The target was Darcynin 1, from Pseudomonadota.

Target sequence: MNLMHKFTIFMLLTATPAWLRLSRPERNRIAGETLTGALAGLDVTHQHFDAEAFCGVCSDVAVFETDDLGAYYCVIERLRDTAIFREPYFEVVQIIPAIGDGFRQFEDREAPYAA

Starting nanobody, numbered sequentially along the chain: QVQLQESGGGLVQPGGSLRLSCAASGSDFELWALGWYRQAPGKQREQVATITGAGTTDYADSVKGRFTISRDNAKNTVYLQMNSLKPEDTAVYYCNALTYEPYGPLRRSWGQGTQVTVSS

Structure prediction before any mutation:
């Protein structure tokens, strides 16, 4: 079984007043400790986007990519007990899972038999 | 940019020991997650051990009880103590760092690797 789906998970987040009161060095330290700990040893990538200037429904978007949703699940379980969600510094607005280039990947698998 | 330099590999007899070191360049090493991976010829690279900034460790089942990962934040160095070595531990061992930069993605950096050969 050689077909692998690469999942992109968009997590829409709203920063809380507690997060906004932190200094930038404190924000960087907390984010660094929690994210590196959460992703340690797991084949999941993470990227963060500022959305507050463009979006009325969330302030931030975290993007996770993986071909192993079990690894993503472990990342989330690790994160739920961190300061990020426990204080909380962020609240989840929505989670949108997607497959990048899903139709192209489907077509590539089908191509040897297509006329 | 993070640079990682492994050392301590070599040829050892079964039952022997080696200690691998990985020196890292960069600031904020204490925040990073660090790990050792290995790749034998013709096989996929596999996780051997990881250690978080908080000191939490995780090991592959095949090395539990024999290998120990540790870090020295003052020296920006992560170690792998390998005891009771077996021929199946023969591989190139790679250091890995998961680093964080403000406003950017988490980054994964790899060393060049150090060869460990366990043979009679």
């Amino acid at each position: 079984m050689n077909l692998m789906h690469k999942f992109t998970i968009f997590m829409l987040l709203t920063a809380t007043p507690a997060w906004l009161r932190l200094s930038r060095p404190e924000r960087n330290r907390i984010a660094g400790e929690t994210l590196t700990g959460a992703l340690a040893g797991l084949d999941v990538t993470h990227q963060h986007f500022d959305a507050e200037a463009f979006c009325g429904v969330c302030s931030d978007v975290a993007v996770f990519e993986t071909d192993d949703l079990g690894a993503y699940y472990c990342v989330i379980e690790r994160l739920r007990d961190t300061a990020i969600f426990r204080e909380p510094y962020f609240e989840v607005v929505q989670i949108i899972p997607a497959i990048g280039d899903g139709f192209r990947q489907f077509e590539d698998r089908e191509a040897p038999y297509a006329a | 940019q993070v640079q990682l330099q492994e050392s301590g590999g070599g040829l050892v007899q079964p039952g022997g020991s080696l200690r691998l070191s990985c020196a890292a360049s960069g600031s904020d090493f204490e925040l990073w997650a660090l790990g050792w991976y290995r790749q034998a010829p013709g096989k996929q690279r596999e996780q051997v051990a990881t250690i978080t900034g908080a000191g939490t460790t995780d090991y592959a089942d095949s090395v539990k009880g024999r290998f120990t990962i540790s870090r020295d934040n003052a020296k920006n160095t992560v170690y792998l103590q390998m005891n009771s070595l077996k021929p199946e531990d023969t591989a190139v061992y790679y250091c890995n760092a998961l680093t964080y930069e403000p406003y950017g993605p988490l980054r994964r950096s790899w060393g060049q690797g150090t060869q460990v050969t366990v043979s009679s």

All structures and outcomes here were computed, not measured.

Trial 1 combined L31R in CDR1 with R108Y in CDR3, and the predicted effect on binding was strongly detrimental. The binder's Leu31 had packed against target Arg29, while its Arg108 had hydrogen-bonded to the backbone of target Leu42 and Val44. The variant could not be placed reliably. Charge repulsion near Arg29 or the loss of those bonds may have been responsible.

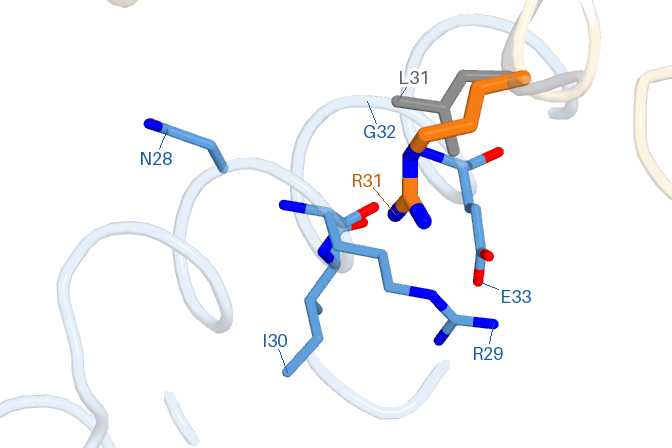
L31R, laid onto the earlier pose, near target Arg29 and Glu33, with old side chains gray, new ones orange and target residues blue. Each close-up shows one of several predicted models, with close polar atoms joined by dashes; some don't hold up in repeat predictions, and the text doesn't count them.

With L31P alone in trial 2, the binder's modelled hold loosened greatly. Proline kept the backbone hydrogen bond to target Thr36 but no longer packed on Arg29. Its short ring probably lacked leucine's reach and may also have constrained CDR1.

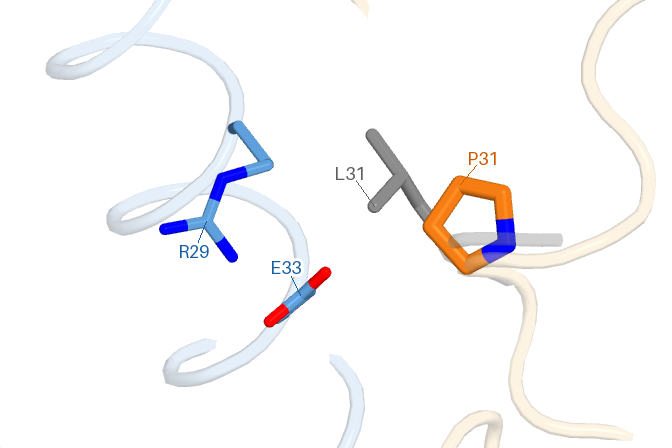
L31P with target Arg29 and Glu33.

In trial 3, L106V in CDR3 was predicted to give the target an essentially unchanged partner. Like leucine, valine lay against target Leu35, Leu39 and His46 and made a backbone hydrogen bond with His46. A smaller aliphatic side chain apparently suited this largely hydrophobic patch too, but the starting sequence remained the best design so far.

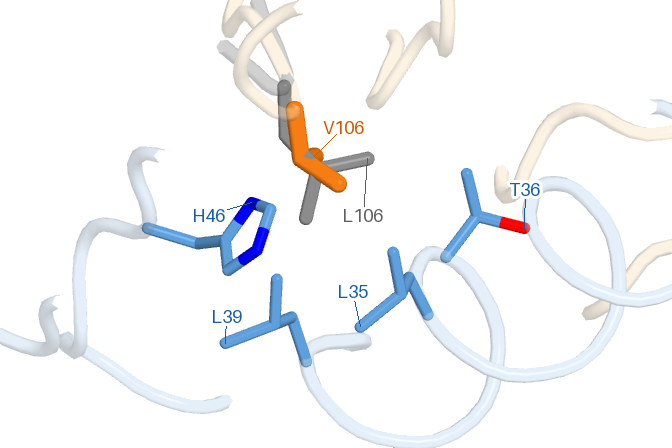
L106V with target Leu35, Leu39 and His46.

The expectation for trial 4 was that T99Y and P102Y, both in CDR3, would weaken binding. Binder residue 99 only grazed target Thr36 before and after, and Tyr102 rested on target Asn28 as proline had. These similar contacts did not explain the decline.

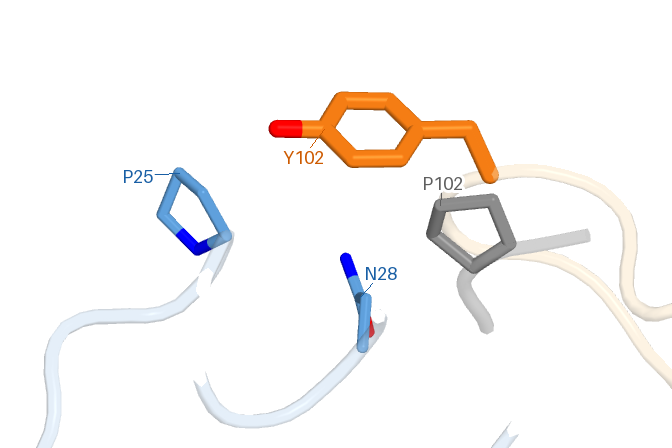
P102Y near target Pro25 and Asn28, with the old binder laid onto the new pose.

For trial 5, modelling suggested that upon Y100I the binder lost much of its affinity. Its Tyr100 had covered Ala31, Gly32 and Leu35 on a target helix. Isoleucine reached only Gly32, and the binder's Pro102 came away from target Asn28. Alanine and glycine leave a flat stretch of helix, which a broad ring probably covers better than a branched chain.

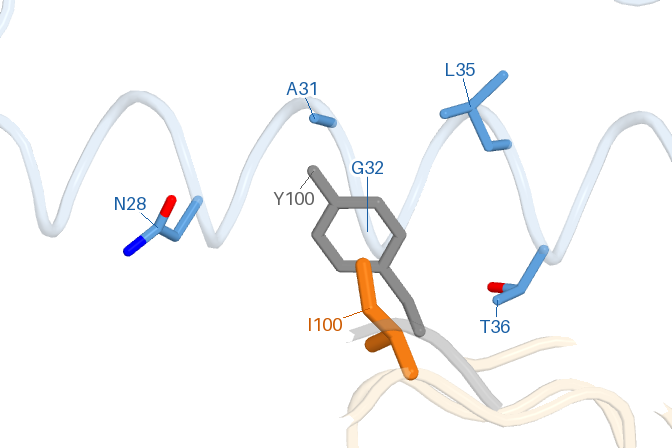
Y100I with target Ala31, Gly32 and Leu35.

Trial 6 introduced L106Y, whose computed effect on binding was very unfavorable. The binder's Leu106 had fitted against target Leu35, Leu39 and His46, whereas the tyrosine variant had no dependable pose. Since valine had been tolerated, the ring was probably too bulky or too polar for the site.

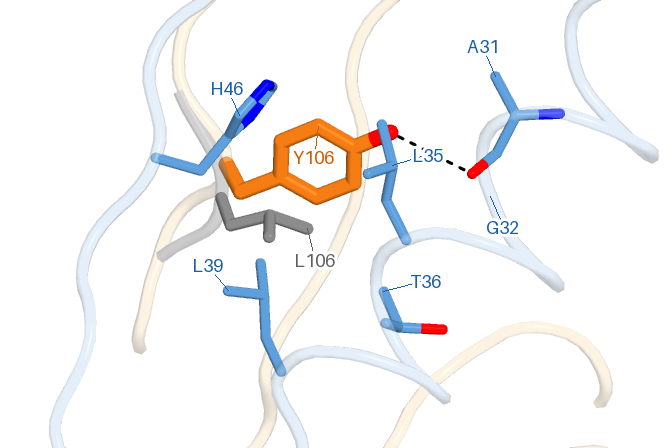
L106Y with target Leu35, Thr36, Leu39 and His46.

With P102N in trial 7, the predicted hold on the target tightened. Asparagine only brushed target Asn28, where proline had packed, so the benefit seemed to arise nearby. The binder's Tyr103 now lay against target Arg24 and formed a backbone hydrogen bond with Asn28, and its Leu31 reached target Gly32, although Leu106 stopped packing on target His46. Removing the rigid proline may have let CDR3 settle differently. This became the best design so far.

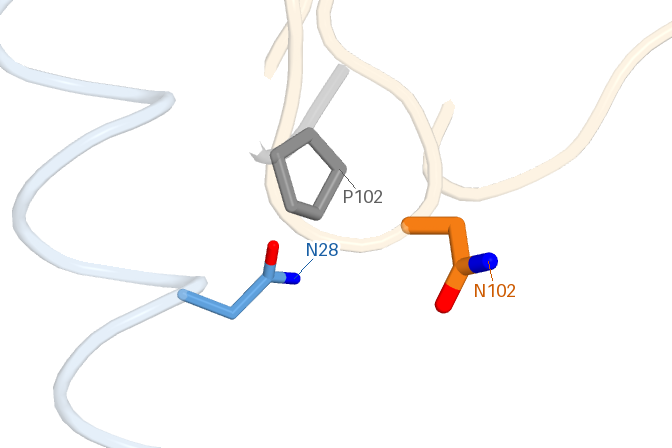
P102N beside target Asn28, with the old binder laid onto the new pose.

Adding G104K and L106H to CDR3 in trial 8 was predicted to make the binder a much looser partner. Its Gly104 had only skimmed target Asn28, while Leu106 had sat on target Leu35, Thr36 and Leu39. No trustworthy pose emerged. Histidine may have been too polar for that patch, or the loop may have needed glycine's flexibility.

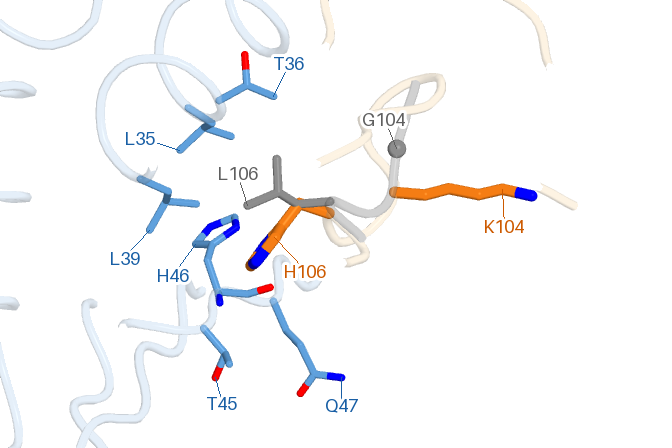
G104K and L106H with target Leu35, Thr36, Leu39 and His46.

Trial 9 made the CDR1 change D28T, which was expected to weaken binding. The binder's Asp28 had lightly touched the target's Asn28, and threonine made no lasting contact. A carboxylate can accept a hydrogen bond from an amide, but so faint a contact explained the loss only in part.

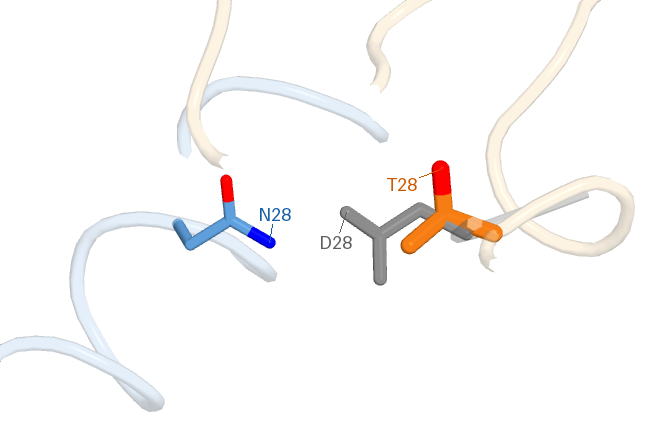
The binder's D28T with the target's Asn28.

In trial 10, modelling suggested that the binder gained affinity upon Y100W and Y103N together. Its Tyr100 had been lying on target Ala31 and Gly32. Tryptophan covered these, extended to Leu35, and hydrogen-bonded to Asn28, including its backbone. The binder's Asn103 gave up tyrosine's contact with target Arg24 but kept the packing and backbone hydrogen bond with Asn28. An indole offers both a wide face and an NH donor, which plausibly suited this helix, though neither change was tested alone. Both were carried forward with P102N.

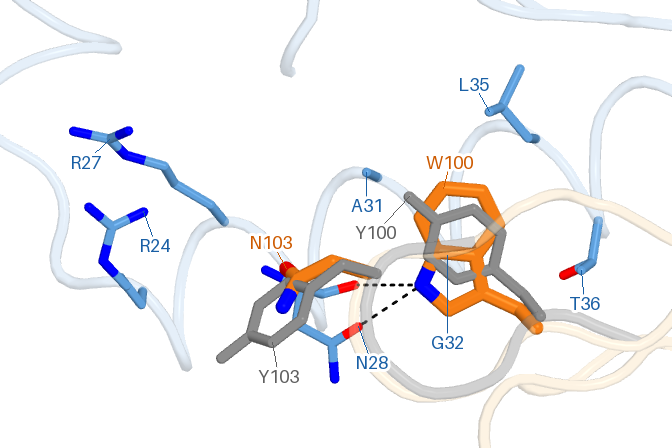
Y100W and Y103N with target Arg24, Asn28, Ala31, Gly32 and Leu35.

The predicted effect of N102M in trial 11 was detrimental. Methionine, like asparagine, made only glancing contact with target Asn28, so the contacts offered no explanation. Simply lacking proline was apparently not enough here, and a small polar residue may have better supported the loop's shape.

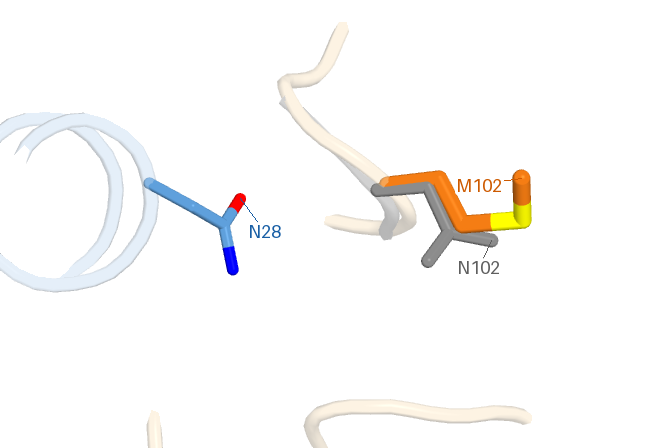
N102M beside target Asn28.

With L106K in trial 12, the computed hold loosened sharply. The binder's Leu106 had packed on target Leu35, Thr36 and Leu39, and with lysine the complex could not be modelled with confidence. Burying a charge against those leucines would probably be costly, consistent with a site that had accepted only aliphatic residues.

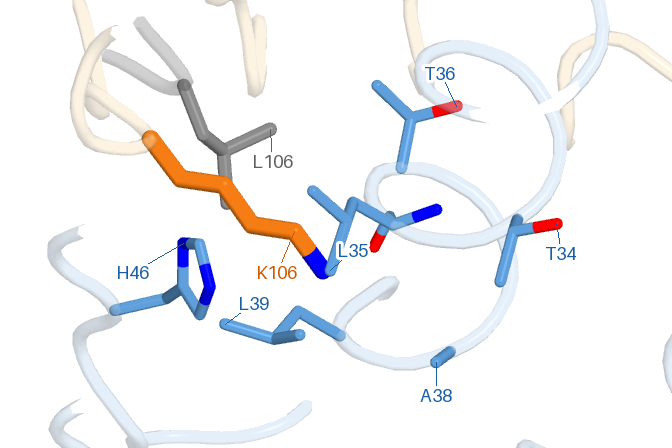
L106K, laid onto the earlier pose, near target Leu35, Thr36 and Leu39.

Trial 13 restored two starting residues through W100Y and N102P, and the target was predicted to find this binder a looser partner than the best design so far. Tyr100 still covered target Ala31, Gly32 and Leu35 but lacked tryptophan's hydrogen bonding to Asn28. Pro102 packed on that asparagine again, while the binder's Asp28 and Asn103 lost their hydrogen bonds to it and Leu31 lost its packing there. Earlier contacts returned, with binder Pro105 on target Gln47 and a backbone bond between binder Leu106 and target His46. The network around target Asn28 thus seemed worth more than these contacts.

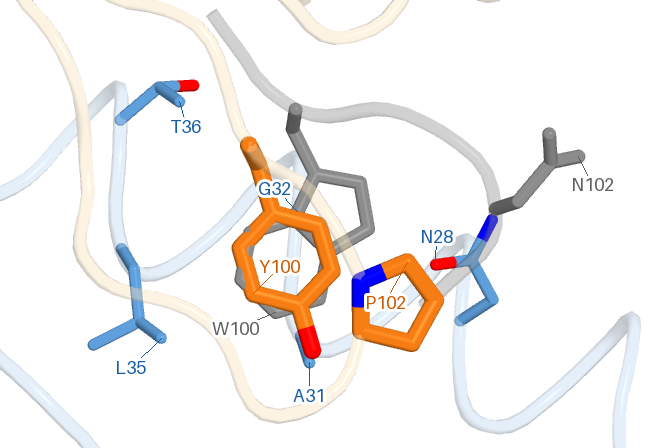
W100Y and N102P with target Asn28, Ala31, Gly32 and Leu35.

In trial 14, the CDR3 changes L98F and N103M were expected to weaken binding severely. The binder's Leu98 had rested on target Thr36 and Leu39, and its Asn103 had packed and hydrogen-bonded at target Asn28. The variant found no convincing pose. Phenylalanine may have crowded the helix, but a role for methionine could not be excluded.

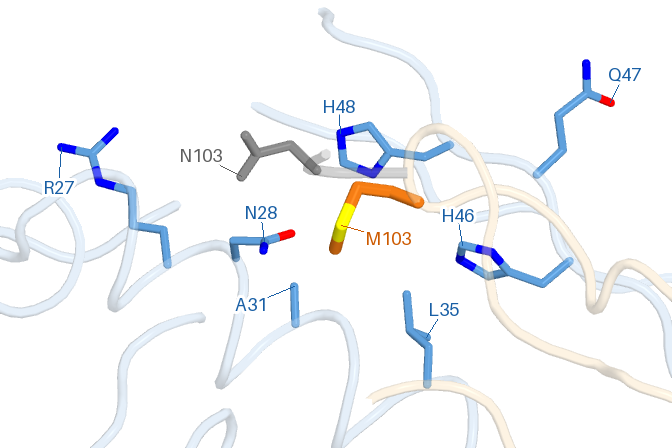
N103M, laid onto the earlier pose, near target Arg27, Asn28 and Ala31.

For trial 15, modelling suggested that the binder roughly retained its affinity upon L98I. Isoleucine met target Thr36 and Leu39 just as leucine had, so size and hydrophobicity seemed to matter more than branching. The best design so far kept Leu98.

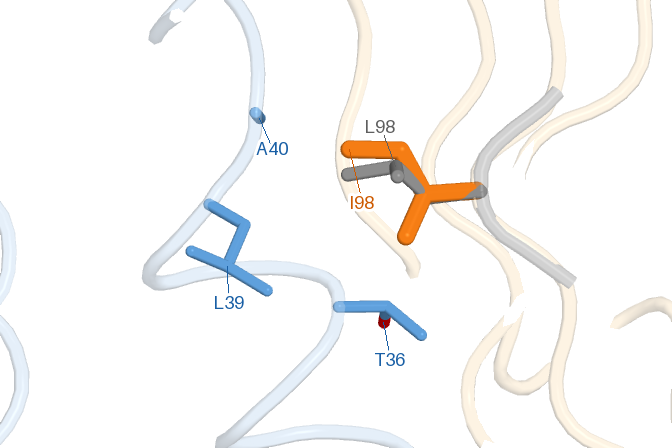
L98I with target Thr36, Leu39 and Ala40.

Trial 16 paired L98T with R108F, and the modelled effect on binding was strongly detrimental. Threonine kept leucine's contacts with target Thr36 and Leu39 and added Ala40. Phenylalanine packed on target Leu39, Val44 and Thr45 but could not replace arginine's hydrogen bond to the Leu42 backbone. The binder's Asp28 and Leu31 also lost their hydrogen bond and packing, respectively, with target Asn28, and Trp100 lost its bond to that residue's backbone. The added packing apparently did not offset these losses or the greater polarity at position 98.

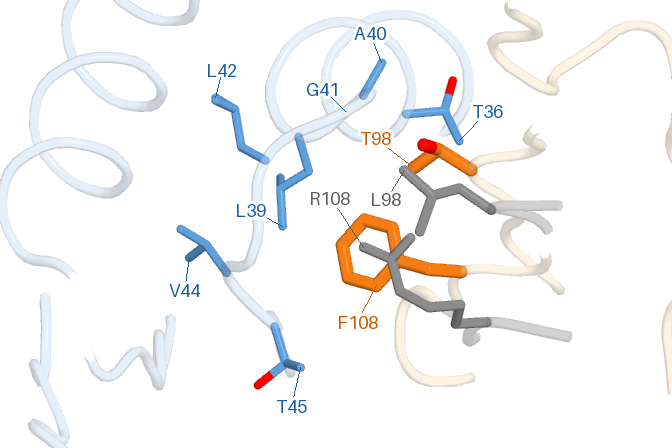
L98T and R108F with target Thr36, Leu39, Leu42, Val44 and Thr45.

The best design overall came from trial 10 and carried Y100W, P102N and Y103N. It had a confidently modelled interface and was predicted to bind far better than the starting nanobody.

Final sequence: QVQLQESGGGLVQPGGSLRLSCAASGSDFELWALGWYRQAPGKQREQVATITGAGTTDYADSVKGRFTISRDNAKNTVYLQMNSLKPEDTAVYYCNALTWENNGPLRRSWGQGTQVTVSS

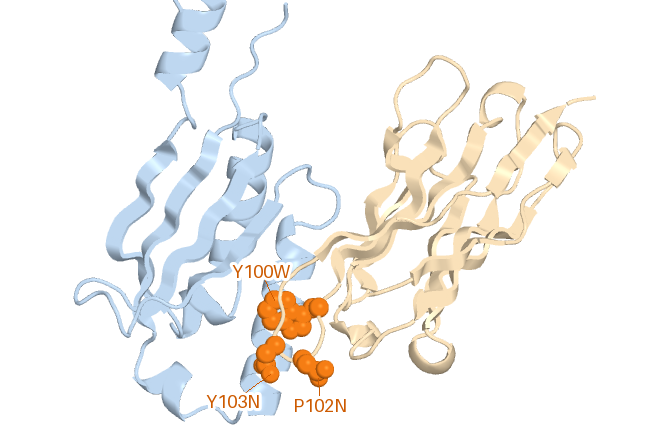
The final complex, with the target pale blue, the binder pale orange and side chains that differ from the start as orange spheres.

The predictions favored a binder that covered the target's helical surface from Asn28 to Leu39. Binder position 100 did best with a broad aromatic ring over target Ala31, Gly32 and Leu35, and the best design used tryptophan alongside Asn103. Those two residues and the binder's Asp28 hydrogen-bonded with target Asn28. Asparagine was preferred to proline or methionine at binder position 102, despite scarcely touching the target.

Near target Leu39, the predictions favored aliphatic binder residues: leucine or isoleucine at 98, and leucine or valine at 106. They also supported keeping the binder's Leu31 against target Arg29 and its Arg108 at the loop backbone of target Leu42, although Arg108 was only ever replaced alongside another change. Binder Ala33 and Thr52 added packing but went untested. The clearest things to avoid were proline at binder position 31, isoleucine in place of the ring at 100, and a bulky aromatic or charged side chain at 106.